Designing a minibinder for a Bremerella carboxypeptidase regulatory-like domain

A tyrosine, with its broad aromatic face and polar tip, marks this site on a carboxypeptidase regulatory-like domain-containing protein from Bremerella. It sits in a proline-rich loop, near several strands and a short helix.

Target sequence: MLNRPVESCLGLTKSAGTLLLLMSLVAAAGCGNENESIVRGKVTYQGKNLTGGTILFNPIDETQPSAHAAIHSDGSYEIKAIAGENKVIINWYSEVDPTLEPGDPGYTIPKPLIPSKYSNIDTTPLVRTVEKQETVIDFALD

Starting binder sequence: ELRIIIASGEDVSMEDVKLIYKVFKEFLKLFEKRNASVIVLILFMEDGSLSINIYMESPEKGKLSGSFSVKRVDKKLLEEVVEKAKKKFLQ

Predicted structure:
């Protein structure tokens, strides 16, 4: 009576395998990043709402993913960003004909509508801490 | 949607704009058979450097984005960014 039988564990492996597969499928359907937090806010330039553009949150922790969202016509945005310190990039350009390519007659180069420093990862002064709970972060660009 | 936007507040040569467009058009061809939306947004900075932001949405990877910069318009430097972007957006 020195050894306990191991057979009881093996006898359940086939059934446990099926059950584990089903449980894994359910878990995979619910997967998300635990560090994500909803951030809402408005972006203004010289006191006026942006009417378009894109906002990007780049976590300082390079192992975490960047996030991006559109800026709406009222200057509002909503984004799921990684909690912690983030570098923020904002892009806003003049509208152009989307059917034209460089070299086509009538092609024009869109112009930035905010200072270009806000649109470059190396020059942006925008650093914000994203909280774990849903928060509001506004950007007043100058 | 696969799109390239090249913006500038400065006067820039159309030769440089066409080079940038050609390099990133080749990058976007890698996504033509993928169910993905990829936007490449390039901005000329006042010092002659480029800001490059890439935004992707796909069923396989969800939302992905990346930010890059190069010191000047140079084919080799642009191709180095494309190689970094491939590692981020294709793997």
């Amino acid at each position: 009576m020195l050894n306990r039988p191991v057979e009881s564990c093996l006898g359940l492996t086939k059934s446990a395998g099926t059950l584990l597969l089903l449980m894994s499928l359910v878990a995979a359907a619910g997967c998300g990043n635990e560090n994500e937090s909803i951030v809402r806010g408005k972006v203004t330039y010289q006191g006026k709402n942006l009417t378009g553009g894109t906002i990007l949150f780049n976590p300082i922790d390079e192992t975490q993913p960047s996030a991006h969202a559109a800026i709406h016509s009222d200057g509002s945005y909503e984004i799921k960003a990684i909690a912690g310190e983030n570098k923020v990039i904002i892009n806003w350009y003049s509208e152009v004909d989307p059917t034209l390519e460089p070299g086509d007659p009538g092609y024009t180069i869109p112009k930035p509508l905010i200072p270009s420093k806000y649109s470059n990862i190396d020059t942006t002064p925008l650093v914000r801490t994203v909280e774990k709970q849903e928060t509001v972060i506004d950007f007043a660009l100058d | 949607e696969l799109r390239i936007i090249i913006a500038s507040g400065e006067d820039v040569s159309m030769e440089d704009v066409k080079l940038i467009y050609k390099v990133f058009k080749e990058f976007l061809k890698l996504f033509e058979k993928r169910n993905a939306s990829v936007i490449v947004l390039i901005l000329f900075m006042e010092d002659g450097s480029l800001s490059i932001n890439i935004y992707m949405e796909s069923p396989e990877k969800g939302k992905l984005s990346g930010s890059f910069s190069v010191k000047r318009v140079d084919k080799k430097l642009l191709e180095e960014v494309v190689e970094k972007a491939k590692k981020k957006f294709l793997q």

All structures and outcomes here are computed predictions, and real binding may differ.

The 91-residue binder meets the target with four strands, a loop and its first helix. Each variant is made from, and compared with, the best design so far, called the reference.

Variant 1. Leu41Asn changes a second-strand residue lying against the target's Asn91 and Tyr93. Ser51Thr changes a third-strand residue that touches the target's Asn120 and hydrogen-bonds to its Ser119 backbone. The predicted effect on binding is positive, and this becomes the reference. Asn41 keeps only Tyr93, Thr51 keeps only Asn120, and the binder's Ile5 now reaches Tyr93. An amide may suit the tyrosine's partly polar surroundings, but the two mutations' contributions cannot be separated.

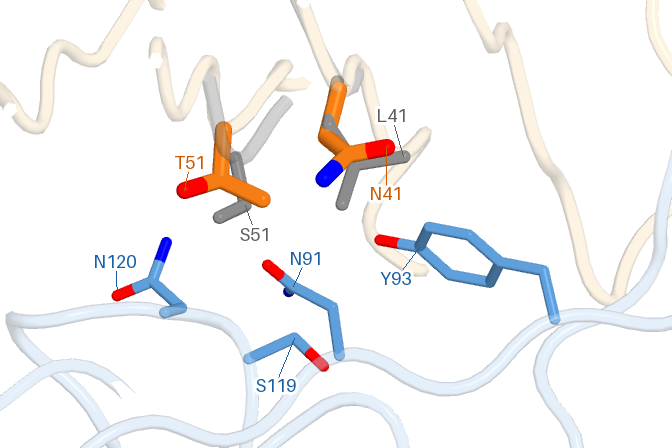
Leu41Asn and Ser51Thr near Asn91, Tyr93, Ser119 and Asn120, with old side chains gray, new ones orange and target residues blue. Throughout, dashed lines are the polar contacts of just the one model drawn; the description keeps to bonds found in a majority of the models.

Variant 2. Ile5Tyr replaces a first-strand residue resting on the target's Tyr93. The mutation is predicted to weaken binding and is dropped. Tyr5 keeps that contact and adds the target's Val96, so the contacts do not explain the loss. Touching more of the target need not mean fitting it better.

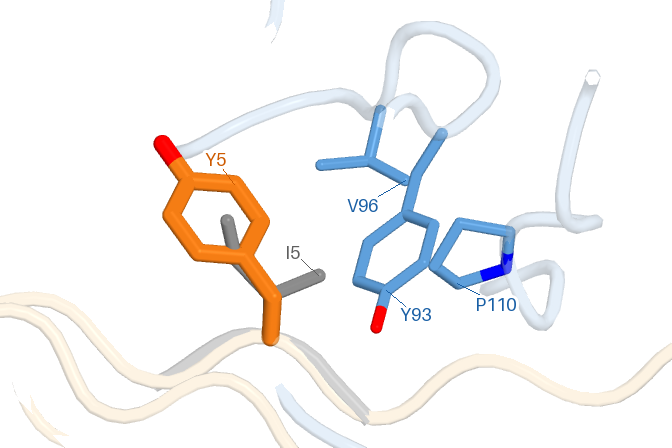
Ile5Tyr beside the target's Tyr93, Val96 and Pro110.

Variant 3. Leu43Phe enlarges a second-strand residue sitting on the target's Pro112 and Ser116, while Leu64Pro alters a fourth-strand residue that grazes its His68. Affinity is estimated to be far below that of the reference, which stands. The binder shifts on the target: Phe43 trades Pro112 for Asn120, Pro64 makes no lasting contact, and the binder's Asn53 loses its hydrogen bond to Ser119. Proline lacks a backbone NH and may disrupt the strand, though the bulkier ring could also be responsible.

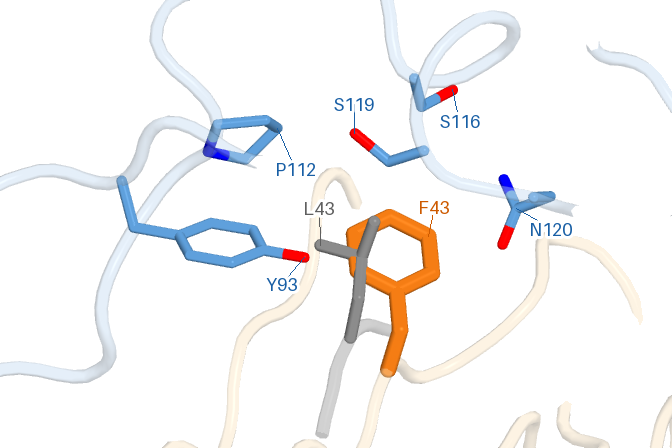
Leu43Phe among the target's Tyr93, Pro112, Ser116 and Asn120.

Variant 4. Thr51Ser restores the original residue beside the target's Asn120, and Ser65Ala removes a hydroxyl from a fourth-strand residue touching its His68. The pair probably leaves the binder holding more tightly, according to the prediction, and both are carried forward. Ser51 regains its bond to Ser119. Ala65 nestles against the target's Leu56, Ser66, Ala67 and His68, forming a backbone hydrogen bond with Ser66, while the binder's Asn53 gains Leu56 and Ile89. A small nonpolar side chain plausibly lets the strands draw closer, although the restored serine may also contribute.

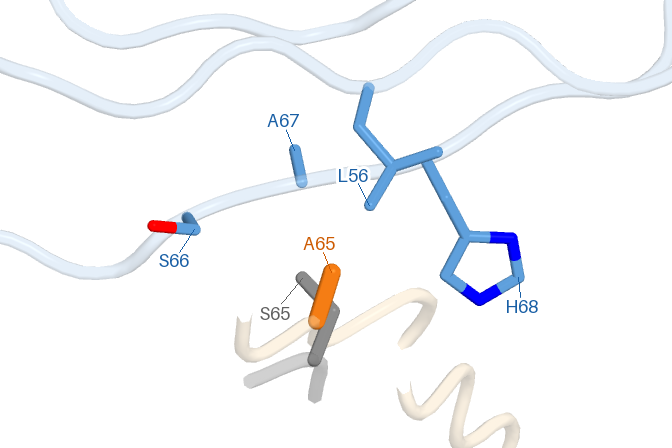
Ser65Ala against the target's Leu56, Ser66, Ala67 and His68.

Variant 5. Met45Ala shortens a second-strand residue covering the target's Ser116 and Asn120. Asn53Leu replaces a third-strand amide that touches Leu56 and Ile89 and hydrogen-bonds to the Ser119 backbone. Predicted binding deteriorates, and neither is kept. Ala45 has no persistent contact, Leu53 retains only Ile89, and the backbone bonds from binder positions 63 and 65 disappear. Lost coverage of the target's helix, or leucine's inability to form a side-chain hydrogen bond, could account for this.

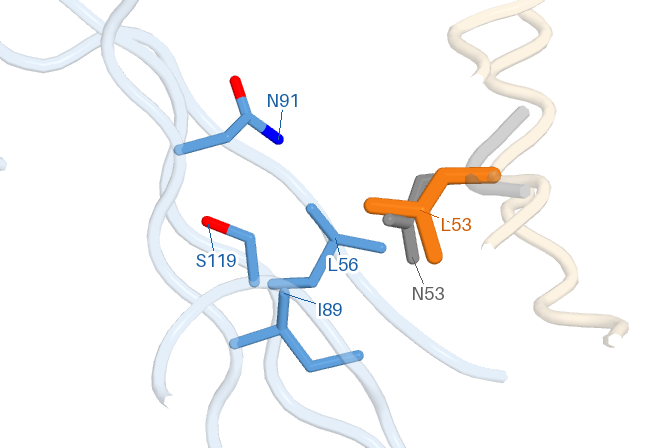
Asn53Leu near the target's Leu56, Ile89, Asn91 and Ser119.

Variant 6. Tyr55Glu replaces a third-strand ring that lies on the target's Thr54, Leu56 and His68 and hydrogen-bonds to its Asn91. Ala65Leu enlarges the residue tucked against target residues 56 and 66 to 68. The computed effect on binding is strongly negative, so the reference holds. Glu55 hydrogen-bonds to Thr54 and keeps His68 but leaves Leu56. Leu65 loses Ala67, His68 and the backbone bond to Ser66. A charge may be poorly suited to this partly nonpolar patch, and leucine may wedge the strands apart.

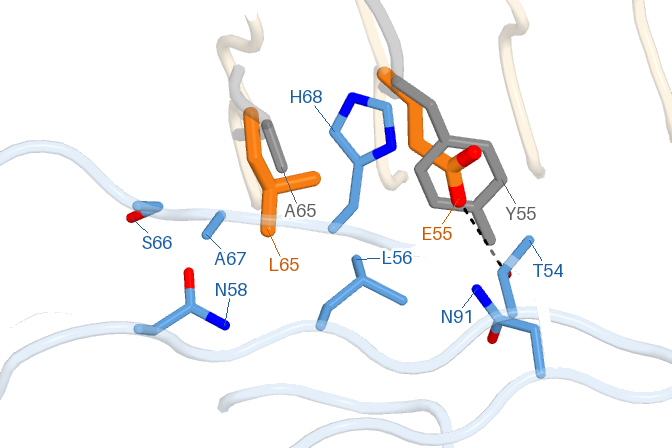
Tyr55Glu and Ala65Leu around the target's Thr54, Leu56, Ser66 and His68.

Variant 7. Arg3Lys, in the first strand, and Ser49Lys, in the third, change residues that only brush the target's Pro98 and Asn120, respectively. Together they have essentially no effect on predicted binding and are not retained. Neither lysine engages the target steadily, though the binder's Ser69 gains a hydrogen bond to Asn120. Both positions seem peripheral enough to tolerate a flexible, charged side chain.

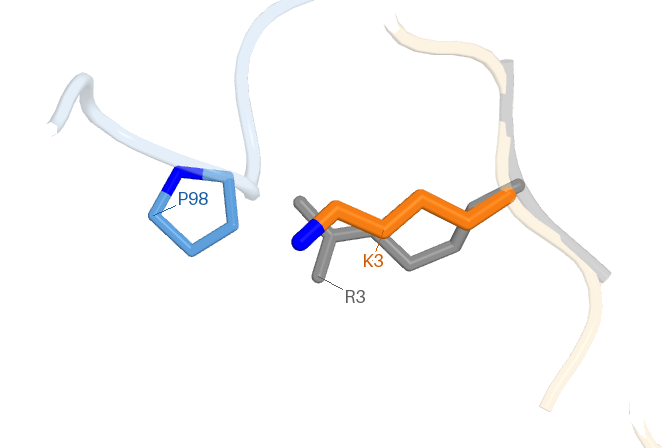
Arg3Lys near the target's Pro98.

Variant 8. Ser51Tyr puts a ring where serine bonds to the target's Ser119 and touches Asn120. Met56Tyr changes a third-strand residue whose backbone hydrogen-bonds to the target's His68. Estimated affinity is much lower than that of the reference, and both are discarded. Tyr56 preserves its backbone bond. Tyr51 spreads over Ser119, Asn120 and Ile121, bonding to the Ile121 backbone instead, while the binder's Met45 loses Ser116 and Asn120. The ring may crowd out its neighbor, though Tyr56 could share the blame.

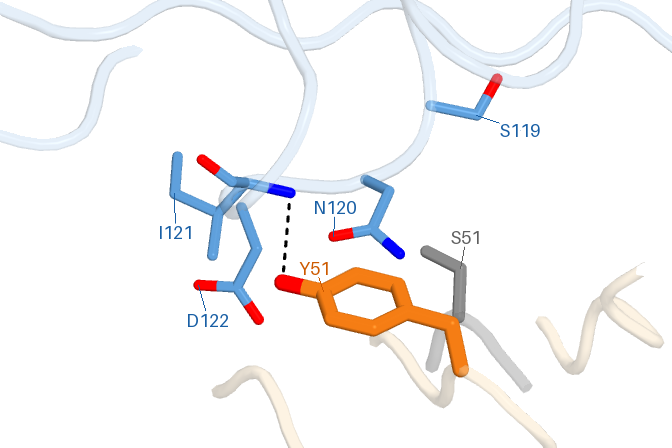
Ser51Tyr beside the target's Ser119, Asn120 and Ile121.

Variant 9. Lys63Arg alters a fourth-strand residue that lies against the target's His68 and pairs with its backbone. Ala65Ser returns a hydroxyl to the spot beside target residues 56 and 66 to 68. The modelled binder probably holds less tightly, so the reference is unchanged. Arg63 still touches His68 but loses the backbone pairing. Ser65 hydrogen-bonds to the Ala67 backbone yet gives up Leu56 and Ser66. This mirrors variant 4 and suggests that alanine allows a closer fit, although neither variant isolates it.

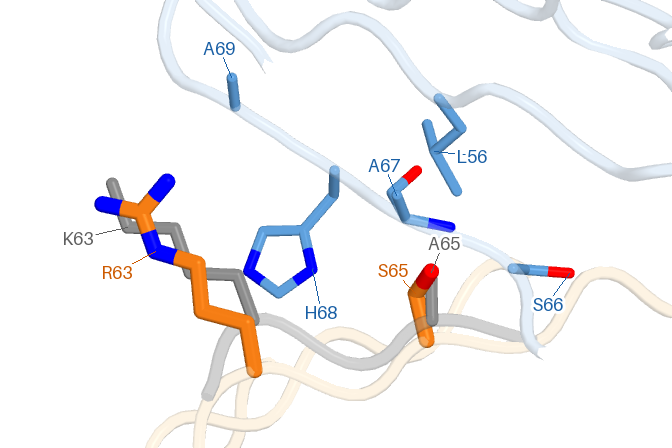
Lys63Arg and Ala65Ser near the target's Leu56, Ser66, Ala67 and His68.

Variant 10. Ser8Gln lengthens a loop residue whose backbone hydrogen-bonds to that of the target's Pro110. Binding deteriorates in the prediction, and serine stays. Gln8 keeps the bond and adds contact with the target's Ile109, which leaves the decline unexplained. The binder's loop may simply accommodate a short side chain better.

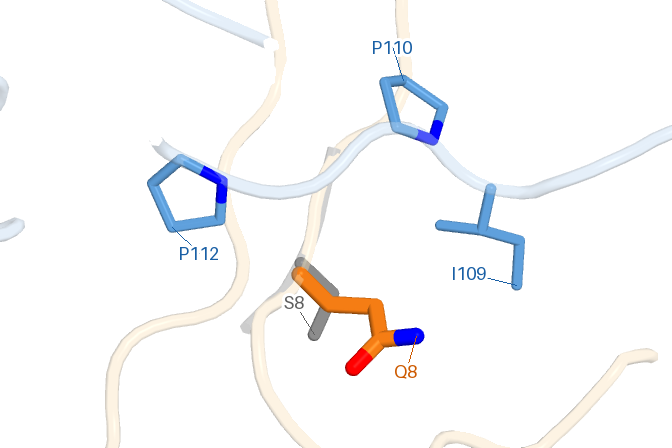
Ser8Gln beside the target's Ile109, Pro110 and Pro112.

Variant 11. Arg3Ile changes the residue skimming the target's Pro98, and Asn41Trp replaces an amide that now both touches and hydrogen-bonds to its Tyr93. The expected effect on binding is strongly negative, and the pair is rejected. Ile3 makes no stable contact. Trp41 lies on Asn91 and Tyr93 without the hydrogen bond, and the binder's Lys63 loses its backbone pairing with His68. Since position 3 contributes little contact, tryptophan's bulk is the likelier cause.

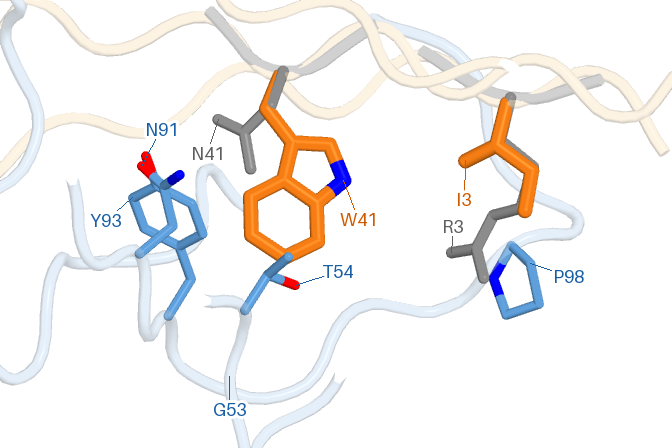
Arg3Ile and Asn41Trp with the target's Asn91, Tyr93 and Pro98.

Variant 12. Ile6Phe enlarges a first-strand residue in faint contact with the target's Tyr107, Ile109 and Pro110. Tyr55Phe removes the hydroxyl that bonds to its Asn91. The pair leaves predicted binding about the same and is not adopted. Phe6 reaches the target's Pro102, and Phe55 still covers Thr54, Leu56 and His68. The Asn91 bond appears dispensable, unless Phe6 offsets its loss.

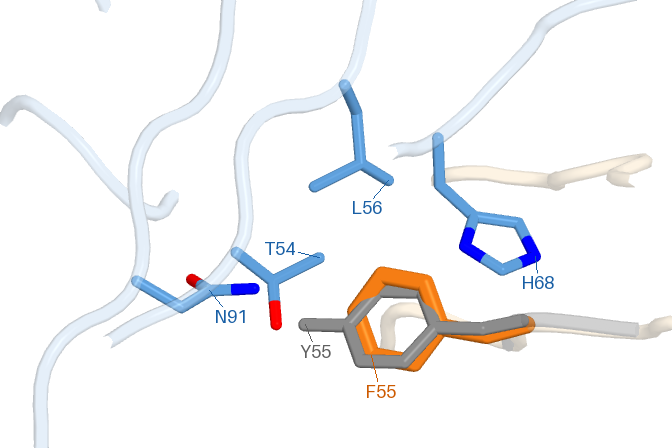
Tyr55Phe over the target's Thr54, Leu56, His68 and Asn91.

Variant 13. Met14Gly and Lys18His change first-helix residues that both touch the target's Pro102, with Met14 also reaching Tyr107. Affinity is estimated to be close to that of the reference, which remains in place. Gly14 has no lasting contact, while His18 stays on Pro102. Losing an entire side chain with so little consequence suggests that this part of the helix carries little of the interface.

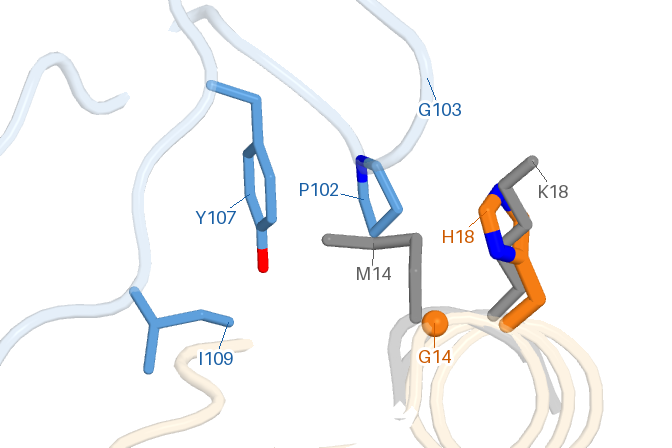
Met14Gly and Lys18His near the target's Pro102 and Tyr107.

Variant 14. Tyr55Leu replaces the ring that covers the target's Thr54, Leu56 and His68 and bonds to its Asn91. The modelled binder probably holds more tightly and becomes the reference. Leu55 touches the same patch without the hydrogen bond, and here a single mutation earns the credit. Considered alongside the glutamate and phenylalanine variants, this suggests that the patch prefers a nonpolar side chain, with compact leucine fitting more easily than a ring.

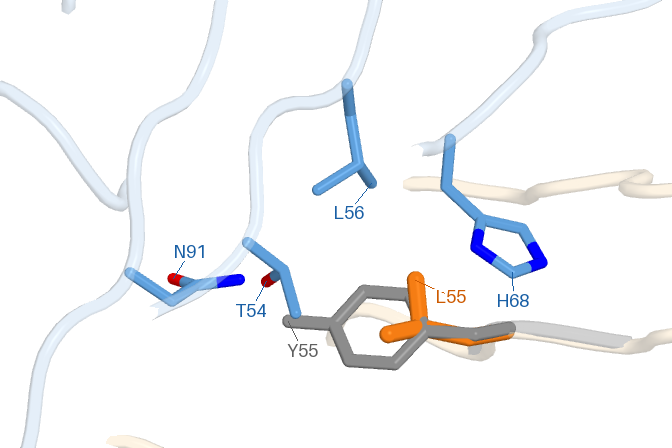
Tyr55Leu over the target's Thr54, Leu56, His68 and Asn91.

Variant 15. Lys18Tyr puts an aromatic ring on the first helix, where lysine touches the target's Pro102. Predicted binding remains comparable, so lysine is kept. Tyr18 contacts Pro102 and Gly103, while the binder's Met14 loses Pro102. One contact seems to replace another at a position indifferent to the side chains tried.

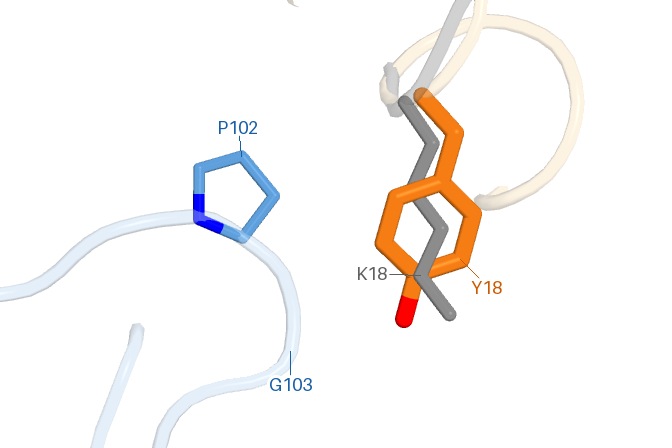
Lys18Tyr beside the target's Pro102 and Gly103.

Variant 16. Ser51Asn changes the residue that bonds to the target's Ser119 and touches Asn120. Leu64Met changes one now resting on its Pro65. The computed effect on binding is negative, and neither is kept. Asn51 preserves serine's contacts, but Met64 leaves Pro65 and only grazes Ser66 and His68, while the binder's Asn53 loses Ile89. Looser packing along the fourth strand may be responsible, though a cost from Asn51 cannot be excluded.

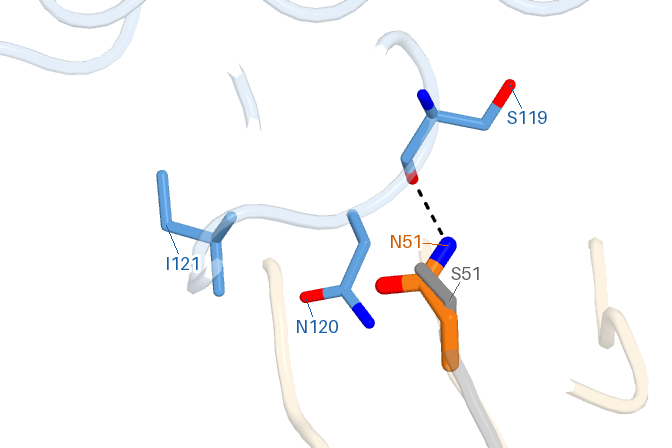
Ser51Asn near the target's Ser119, Asn120 and Ile121.

The best design is variant 14, which differs from the start by Leu41Asn, Tyr55Leu and Ser65Ala. It is predicted to bind far better than the starting design, with a confidently modelled interface.

Final binder sequence: ELRIIIASGEDVSMEDVKLIYKVFKEFLKLFEKRNASVIVNILFMEDGSLSINILMESPEKGKLAGSFSVKRVDKKLLEEVVEKAKKKFLQ

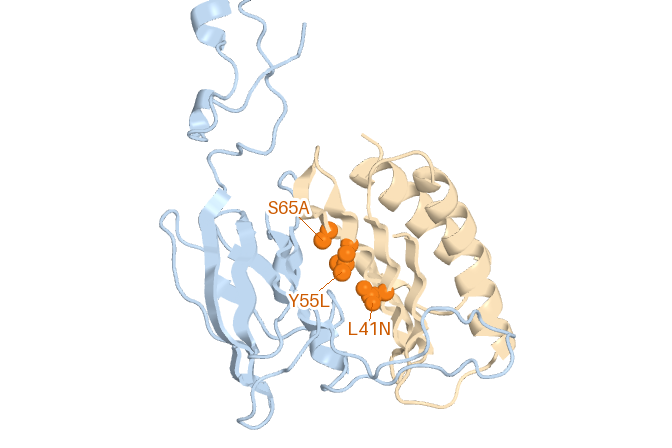
The final complex, with the target pale blue, the binder pale orange and side chains that differ from the start as orange spheres.

The predictions favor a close fit of modest side chains against the target's strands. The clearest preference is for leucine at binder position 55, covering the target's Thr54, Leu56 and His68. Evidence from paired mutations supports alanine at 65, where the backbone pairs with Ser66, and asparagine at 41, beside Tyr93. Toward the target's short helix, the favored design keeps Leu43 and Met45 for packing, with Ser51 and Asn53 hydrogen-bonding to the Ser119 backbone.

At the target's proline-rich loop, the predictions favor keeping the binder's Ile5 and Ser8, while binder positions 3, 14 and 18 appear tolerant. The binder's Tyr21 and Lys25 form a hydrogen bond and a salt bridge with the target's Glu101, but their importance is untested. The largest predicted losses all come from paired mutations, so their warnings are tentative: avoid large rings at binder positions 41, 43, 51 and 56, charge at 55, proline at 64 and bulk at 65.